# Shaping a Nanobody Interface with MJ0572

The starting design is a nanobody (VHH) that lies across a helical surface of MJ0572, an uncharacterized protein from Methanocaldococcus jannaschii. All structures here are computed, so every effect on binding is a prediction, not a measurement.

Target sequence: MDENIKKAEYYYKKGVEVGNKGDVEKALEYFNKAIELNPFYRDAWFNKALALRILGRYEEARECFFRGLAVEKHLTHKKYNSDDEK

Starting nanobody: QWQLVESGGGLVQAGGSLRLSCTASGFTLSDYLKGWYRQTAGNEREWVAFIFDDGDTLYADSVEGRFTISRDNAKNTVYLQMNSLKPEDTAVYYCAALRGSRGHFNIKFYWGQGTPVTVSS

Predicted complex (target, then binder):
């Protein structure tokens, strides 16, 4: 049990919710909070990258996507993210 | 419904080349972030290369300079040109597409069936 991981999931979900309603700046803030609490949150890095691309901040977005991919490789031993919907 | 179908895998000697293709049906790849993963026996999938909707590319360090990702939006297809192949490139290669856009922050990966690549010494 890790309270920071649960809090990170909360902020991630808030980011998805507000982003889907069009508030991309607020979504970015929430994804940043999720990452602060859990730097290994692959989907939060990918959604931060998406938010940045929508806002036209392409270089920052590329770095965030790379960070998500790097986290993914790190997590091969820990079964943390959901790739199993396939 | 929607599918990603890989082709082009096979057996090749070290130093050789292969070109992988991945064609989508049921959705339009040009709007997606898409690329390739690979999986060796006993390990998790690892990313290889990605191409963004605007054509920008990323490569894993282990393949940069040897592999080239490209796309043909008219054919709804993404390619991986693999040159200077090494035995450690032996893996099942998977096409992947990542859906995420304005109004769709629900990250979802779409995966192909995999195409095996064997690089012999």

Residues are numbered sequentially along each chain, not by an antibody scheme. In the binder's CDR3, Phe105 occupies a pocket formed by target Val16, Gly19, Val24, Phe31, Asn47, Leu50, Ala51 and Ile54, while Leu98, Ile107 and Phe109 from the same loop gather around target Phe46. Binder Leu33, Trp47, Phe50, Phe52 and Leu58 cover a hydrophobic patch comprising target Phe65, Phe66 and Leu69. Beside it, the CDR2 aspartates form salt bridges with target Arg53 and Arg62.

Each round mutates the parent, meaning the best design so far.

## 1. Phe52→Leu

In CDR2, Phe52 rests against target Arg53 and Phe65. Replacing it with leucine is predicted to be slightly helpful, and the variant becomes the parent. Leu52 keeps only the Phe65 contact, while binder Asp56 now packs against target Arg62. An aliphatic side chain appears sufficient at this edge of the patch.

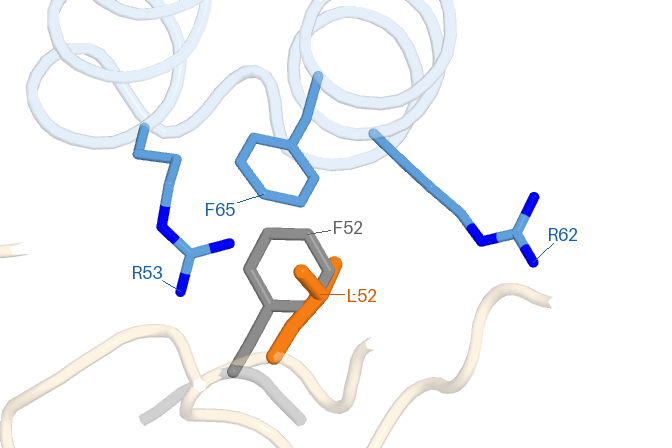
Phe52→Leu beside target Arg53, Arg62 and Phe65, with the old side chain gray, the new one orange and target residues blue. Here and below, any dashes link polar atoms that lie close in one sampled model; a bond that most other predictions lack is treated as absent in the text.

## 2. His104→Ser/Phe105→Leu/Lys108→Arg

Within CDR3, His104 grazes target Asn20 and Leu50, Phe105 fills the pocket, and Lys108 has no lasting target contact. The combination is predicted to be harmful, so the parent stands. Leu105 retains backbone hydrogen bonds to target Asn20 and Asn47 but no longer packs against Val16, Gly19, Val24, Asn47 or Ile54 in the pocket. Binder Asn106 also loses its hydrogen bond to target Asn20. An underfilled pocket is a plausible cause, although the mutations are not separated.

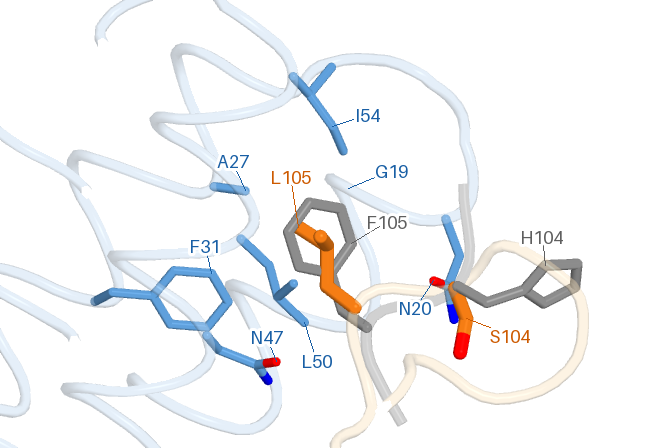
Phe105→Leu and His104→Ser near target Asn20, Phe31, Asn47, Leu50 and Ile54.

## 3. Leu58→Ile

Binder Leu58 lies against target Arg62, Phe65 and Phe66. Its isomer is predicted to be harmless, but brings no advantage and is not kept. Ile58 touches the same residues, suggesting that this part of the patch accepts either branching pattern.

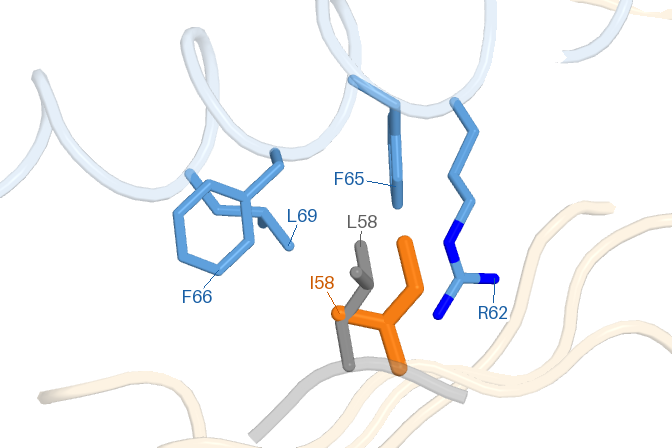
Leu58→Ile with target Arg62, Phe65, Phe66 and Leu69.

## 4. Thr57→Trp

Thr57 in CDR2 hydrogen bonds to target Arg62 through its backbone. Tryptophan here is predicted to be harmful and is discarded. The backbone bond survives, but the large ring gains no target contact. Elsewhere, packing increases around target Arg53, while binder Asp56 and Leu98 stop packing against target Arg62 and Phe65, respectively. The added bulk may disturb the surrounding fit.

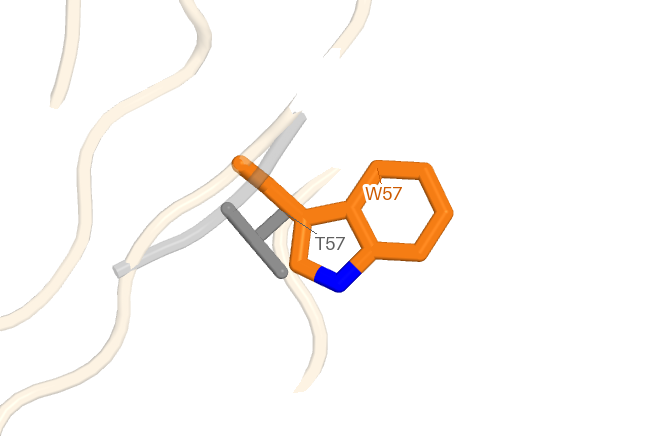
Thr57→Trp, with no target residue close enough to be drawn.

## 5. Leu52→Tyr

The parent's Leu52 contacts target Phe65. Changing it to tyrosine is predicted to be neutral, and leucine stays. Tyr52 leans on target Arg53 instead, binder Asp53 loses its salt bridge to that arginine, and several framework contacts shift. Position 52 seems to tolerate different bulky side chains, with gains and losses roughly cancelling.

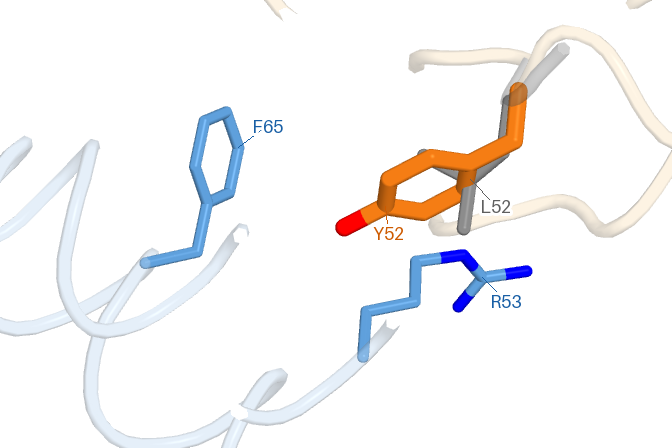
Leu52→Tyr near target Arg53 and Phe65, with the old binder laid onto the new pose.

## 6. Gly100→Phe

Gly100 in CDR3 has no side chain and only brushes target Leu50. Introducing phenylalanine is predicted to be helpful, and the mutation is carried forward. The ring settles against target Ala49, Leu50 and Arg53, and binder Phe105 gains packing with target Asn20. The likely benefit is coverage of nonpolar surface that glycine leaves open, since even arginine offers a hydrocarbon stem to a neighboring ring.

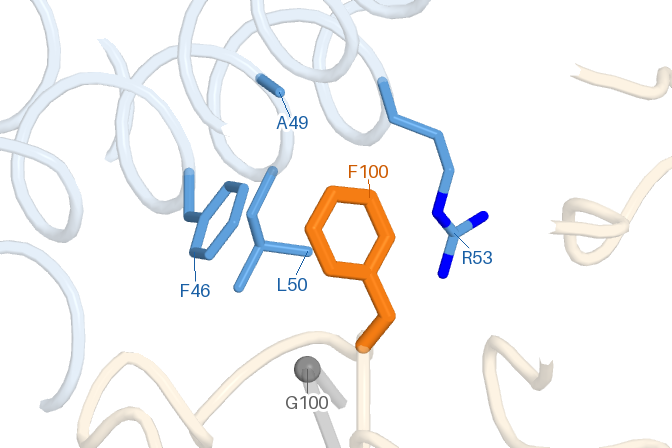
Gly100→Phe among target Phe46, Ala49, Leu50 and Arg53.

## 7. Ser101→Val

The next binder residue, Ser101, makes only glancing contact with target Leu50. Valine is predicted to be harmless, leaving the parent unchanged. Its contact is just as marginal, so the extra hydrophobic surface probably goes largely unused.

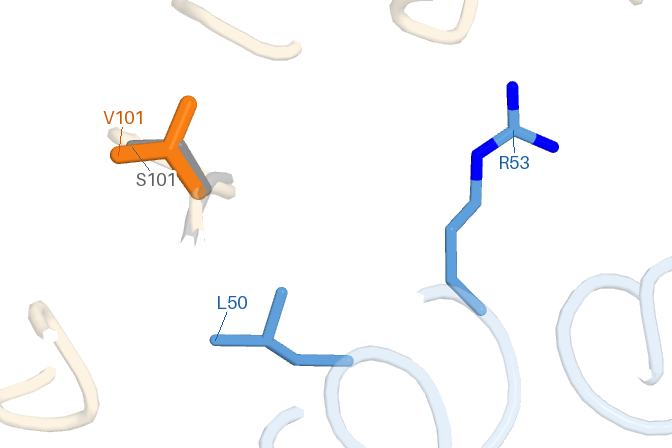
Ser101→Val beside target Leu50 and Arg53.

## 8. Leu33→Val/Ser101→Val

Leu33 in CDR1 touches target Phe65, and binder Ser101 skims target Leu50. With valine at both positions the predicted effect is neutral, and the pair is not adopted. Val33 still reaches Phe65, while Val101 remains peripheral. Binder Phe100 gains contact with target Phe65 as binder Ile107 loses target Phe46. A shorter hydrophobic residue appears adequate at position 33.

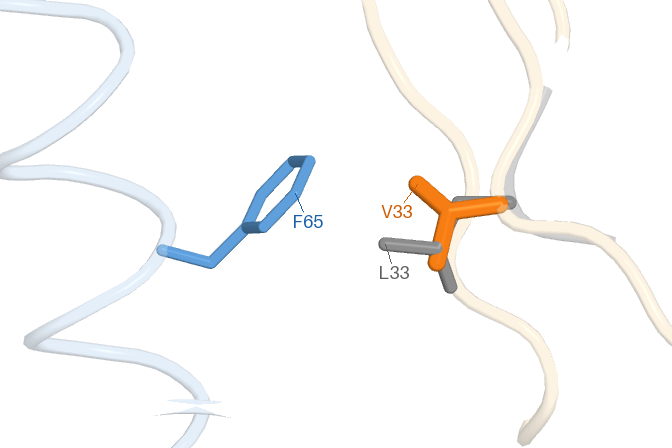
Leu33→Val next to target Phe65.

## 9. Phe105→Gln

Binder Phe105 is enclosed by target residues including Val16, Phe31, Leu50 and Ile54. Substituting glutamine is predicted to be very harmful, and the parent is retained. The variant cannot be placed reliably on the target, so its contacts are unknown. A flexible, polar amide is presumably a poor replacement for an aromatic ring in this largely nonpolar pocket.

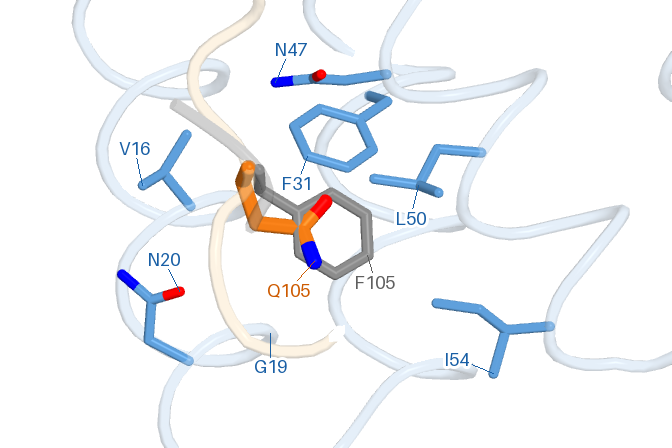
Phe105→Gln with target Val16, Asn20, Phe31, Asn47, Leu50 and Ile54.

## 10. Ser101→Trp/Ile107→Arg

Binder Ser101 sits at the fringe of target Leu50, whereas binder Ile107 fits against target Asp43, Phe46 and Asn47. Together the mutations are predicted to be harmful, and both are dropped. Trp101 merely grazes target Leu50 and Ile54. Arg107 forms a salt bridge with target Asp43, but gives up packing against Asn47 and approaches the target's positively charged Arg42. Repulsion and poorer fit may outweigh the new ion pair, though the tryptophan could also contribute.

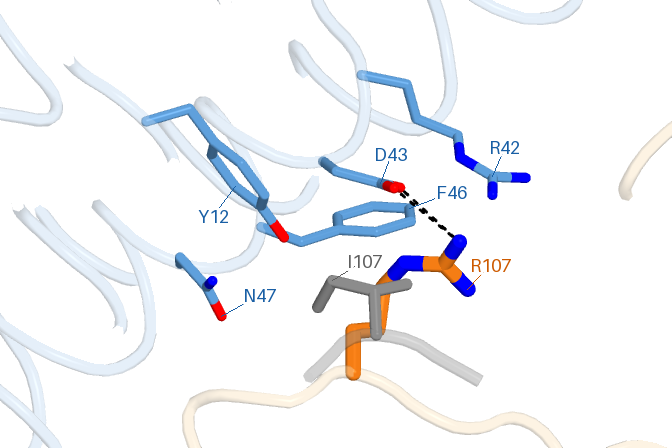
Ile107→Arg among target Tyr12, Arg42, Asp43, Phe46 and Asn47.

## 11. Leu52→Phe/Leu98→Gln/Ser101→Val

In the current parent, Leu52 contacts target Arg62 and Phe65, while binder Leu98 and Ser101 lightly touch target Phe65 and Leu50, respectively. This set is predicted to be slightly helpful, and all three mutations enter the parent. The restored Phe52 adds target Arg53 to leucine's contacts; Gln98 and Val101 stay marginal. No single mutation can take the credit. Because round 1 slightly favors leucine, any preference at position 52 is probably weak or dependent on its neighbors.

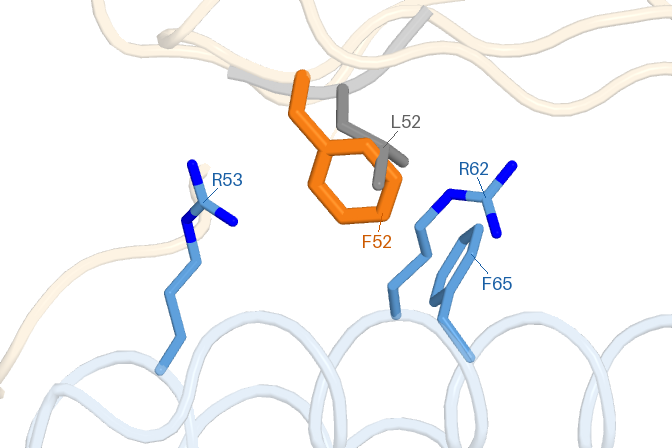
Leu52→Phe beside target Arg53, Arg62 and Phe65.

## 12. Leu33→Val/Lys34→Val

Of these adjacent CDR1 residues, Leu33 meets target Phe65 and Lys34 makes no persistent contact with the target. The double mutation is predicted to be helpful and gives the new parent. Val33 keeps the Phe65 contact and Val34 gains none, so the contacts do not explain the improvement. The neutral result with Val33 in round 8 points tentatively to position 34, where valine might suit the nanobody's own β-structure, but that mutation is not tested alone.

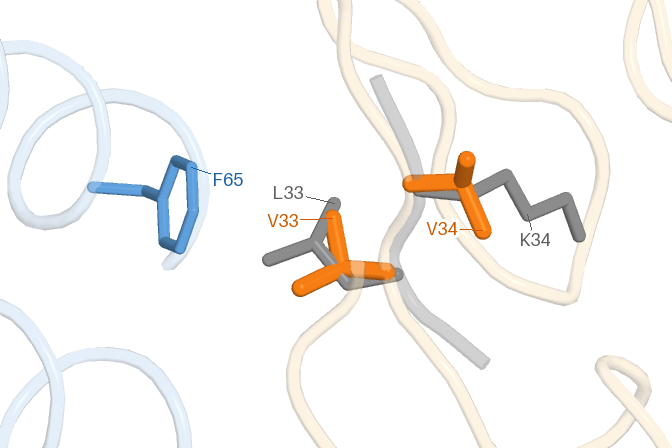
Leu33→Val and Lys34→Val with target Phe65.

## 13. Asp53→Trp/Thr57→Tyr/Gly103→Thr

Binder Asp53 pairs with target Arg53, the backbone of binder Thr57 bonds to target Arg62, and Gly103 in CDR3 brushes target Asn20. Changing all three is predicted to be strongly harmful, and none is kept. Trp53 replaces the salt bridge with packing, Tyr57 loses the hydrogen bond, and Thr103 makes only faint contacts around target Gly19, Asn20, Gly22, Val24 and Ile54. Binder Phe100 also loses its packing against target Arg53. Lost polar interactions and reduced loop flexibility could both be responsible.

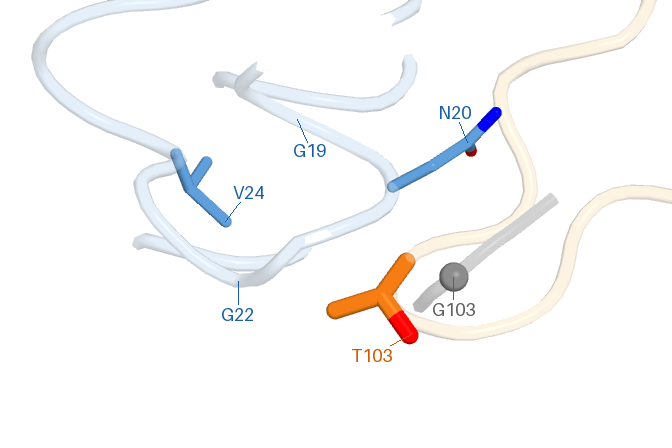
Gly103→Thr near target Gly19, Asn20, Gly22 and Val24.

## 14. Phe50→Tyr/His104→Leu/Phe105→Thr

Binder Phe50 covers target Phe65 and Leu69; in CDR3, His104 skims target Asn20 and Leu50, and Phe105 occupies the pocket. The parent stays, as these mutations are predicted to be severely harmful. No dependable bound arrangement emerges. Threonine is small and polar, so losing the Phe105 ring could suffice, as in round 9, but the effects of the other mutations remain unresolved.

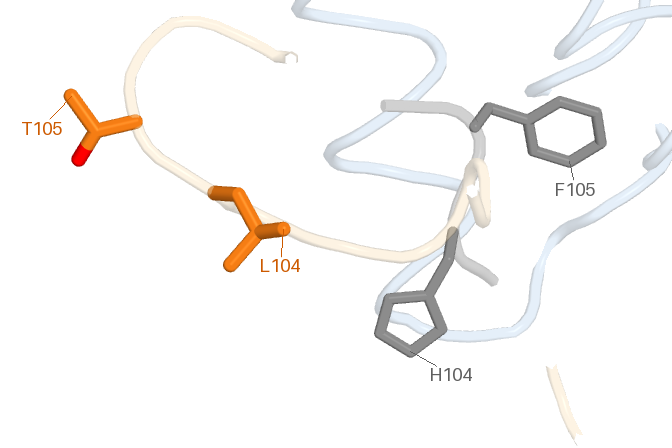
Phe105→Thr and His104→Leu, with the old binder laid onto the new pose and no target residue close enough to be drawn.

## 15. Asp53→Gln/Phe100→Glu/Ile107→Leu

Binder Asp53 forms a salt bridge with target Arg53. In CDR3, Phe100 spans target Ala49, Leu50, Arg53 and Phe65, and binder Ile107 meets target Asp43, Phe46 and Asn47. The combined change is predicted to be very harmful and is rejected. The modelled complex is too uncertain to assign contacts. Placing a carboxylate over mostly nonpolar surface may be costly, as may removing the aspartate's charge or reshaping residue 107.

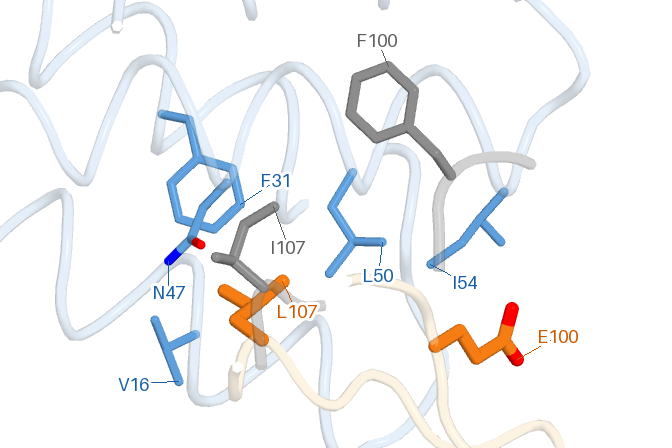
Ile107→Leu and Phe100→Glu with target Val16, Phe31, Asn47, Leu50 and Ile54, the old binder laid onto the new pose.

## 16. Ile107→Ala

This round shortens binder Ile107, which rests on target Asp43, Phe46 and Asn47. The truncation is predicted to be harmful, so isoleucine remains. Ala107 keeps the first two contacts but does not pack against Asn47. Binder Phe105 loses its backbone hydrogen bond to that residue, while binder Asn106 gains one there and loses its bond to target Asn20. Isoleucine's shape may therefore both cover the surface and help position the adjoining loop.

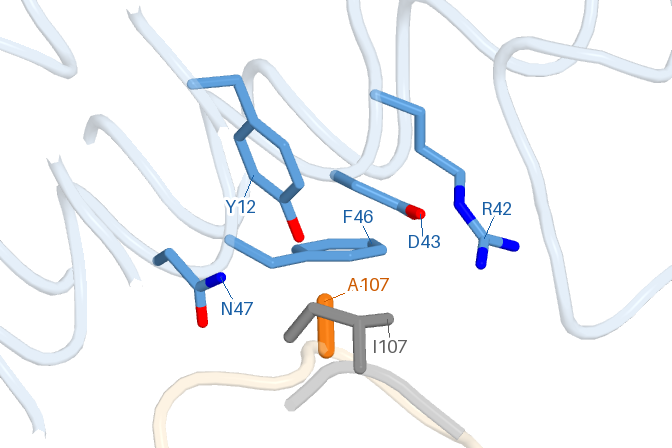
Ile107→Ala among target Tyr12, Arg42, Asp43, Phe46 and Asn47.

## 17. Phe100→Met

The ring of binder Phe100 touches target Ala49, Leu50, Arg53 and Phe65. Methionine in its place is predicted to be harmful and is not retained. Met100 preserves the other contacts but misses Phe65. Hydrophobicity alone seems insufficient here, and a broad, rigid ring probably spans the site better than a flexible chain.

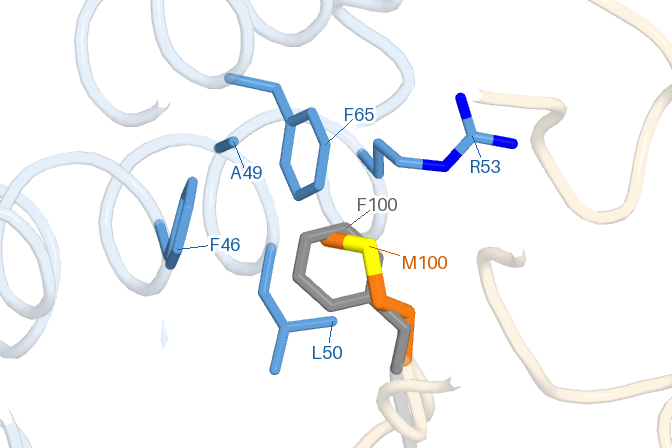
Phe100→Met with target Phe46, Ala49, Leu50, Arg53 and Phe65.

## The resulting design and what the target favors

The best design is the parent established in round 12, which is predicted to bind far better than the start. It carries Leu33→Val/Lys34→Val/Leu98→Gln/Gly100→Phe/Ser101→Val, with position 52 back at its original phenylalanine.

Final nanobody: QWQLVESGGGLVQAGGSLRLSCTASGFTLSDYVVGWYRQTAGNEREWVAFIFDDGDTLYADSVEGRFTISRDNAKNTVYLQMNSLKPEDTAVYYCAAQRFVRGHFNIKFYWGQGTPVTVSS

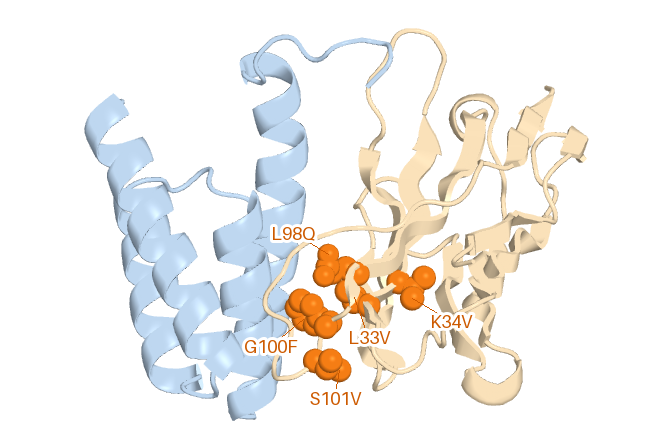
The final complex, with the target pale blue, the binder pale orange and side chains that differ from the start shown as orange spheres.

The predictions favor a binder anchored by well-fitted hydrophobic side chains in CDR3. Phenylalanine at 105 fills the pocket around target Phe31, Leu50 and Ile54, with its backbone bonded to target Asn20 and Asn47. Phenylalanine at 100 links target Ala49, Leu50 and Arg53 with Phe65, and isoleucine at 107 covers target Asp43, Phe46 and Asn47.

Over the target's Phe65, Phe66 and Leu69, the favored design keeps binder Trp47 and Phe50, with some latitude among hydrophobic residues at 33, 52 and 58. Binder Asp53 and Asp54 complement target Arg53, while binder Asp56 and the Thr57 backbone engage target Arg62. Valine at 34 is favored alongside Val33, despite lying off the interface.

The predictions argue against smaller or polar residues at binder position 105, glycine or methionine at 100, alanine at 107 and bulky aromatics at 57. More tentatively, they also disfavor a negative charge at 100 and a positive charge at 107, where reaching target Asp43 means approaching target Arg42.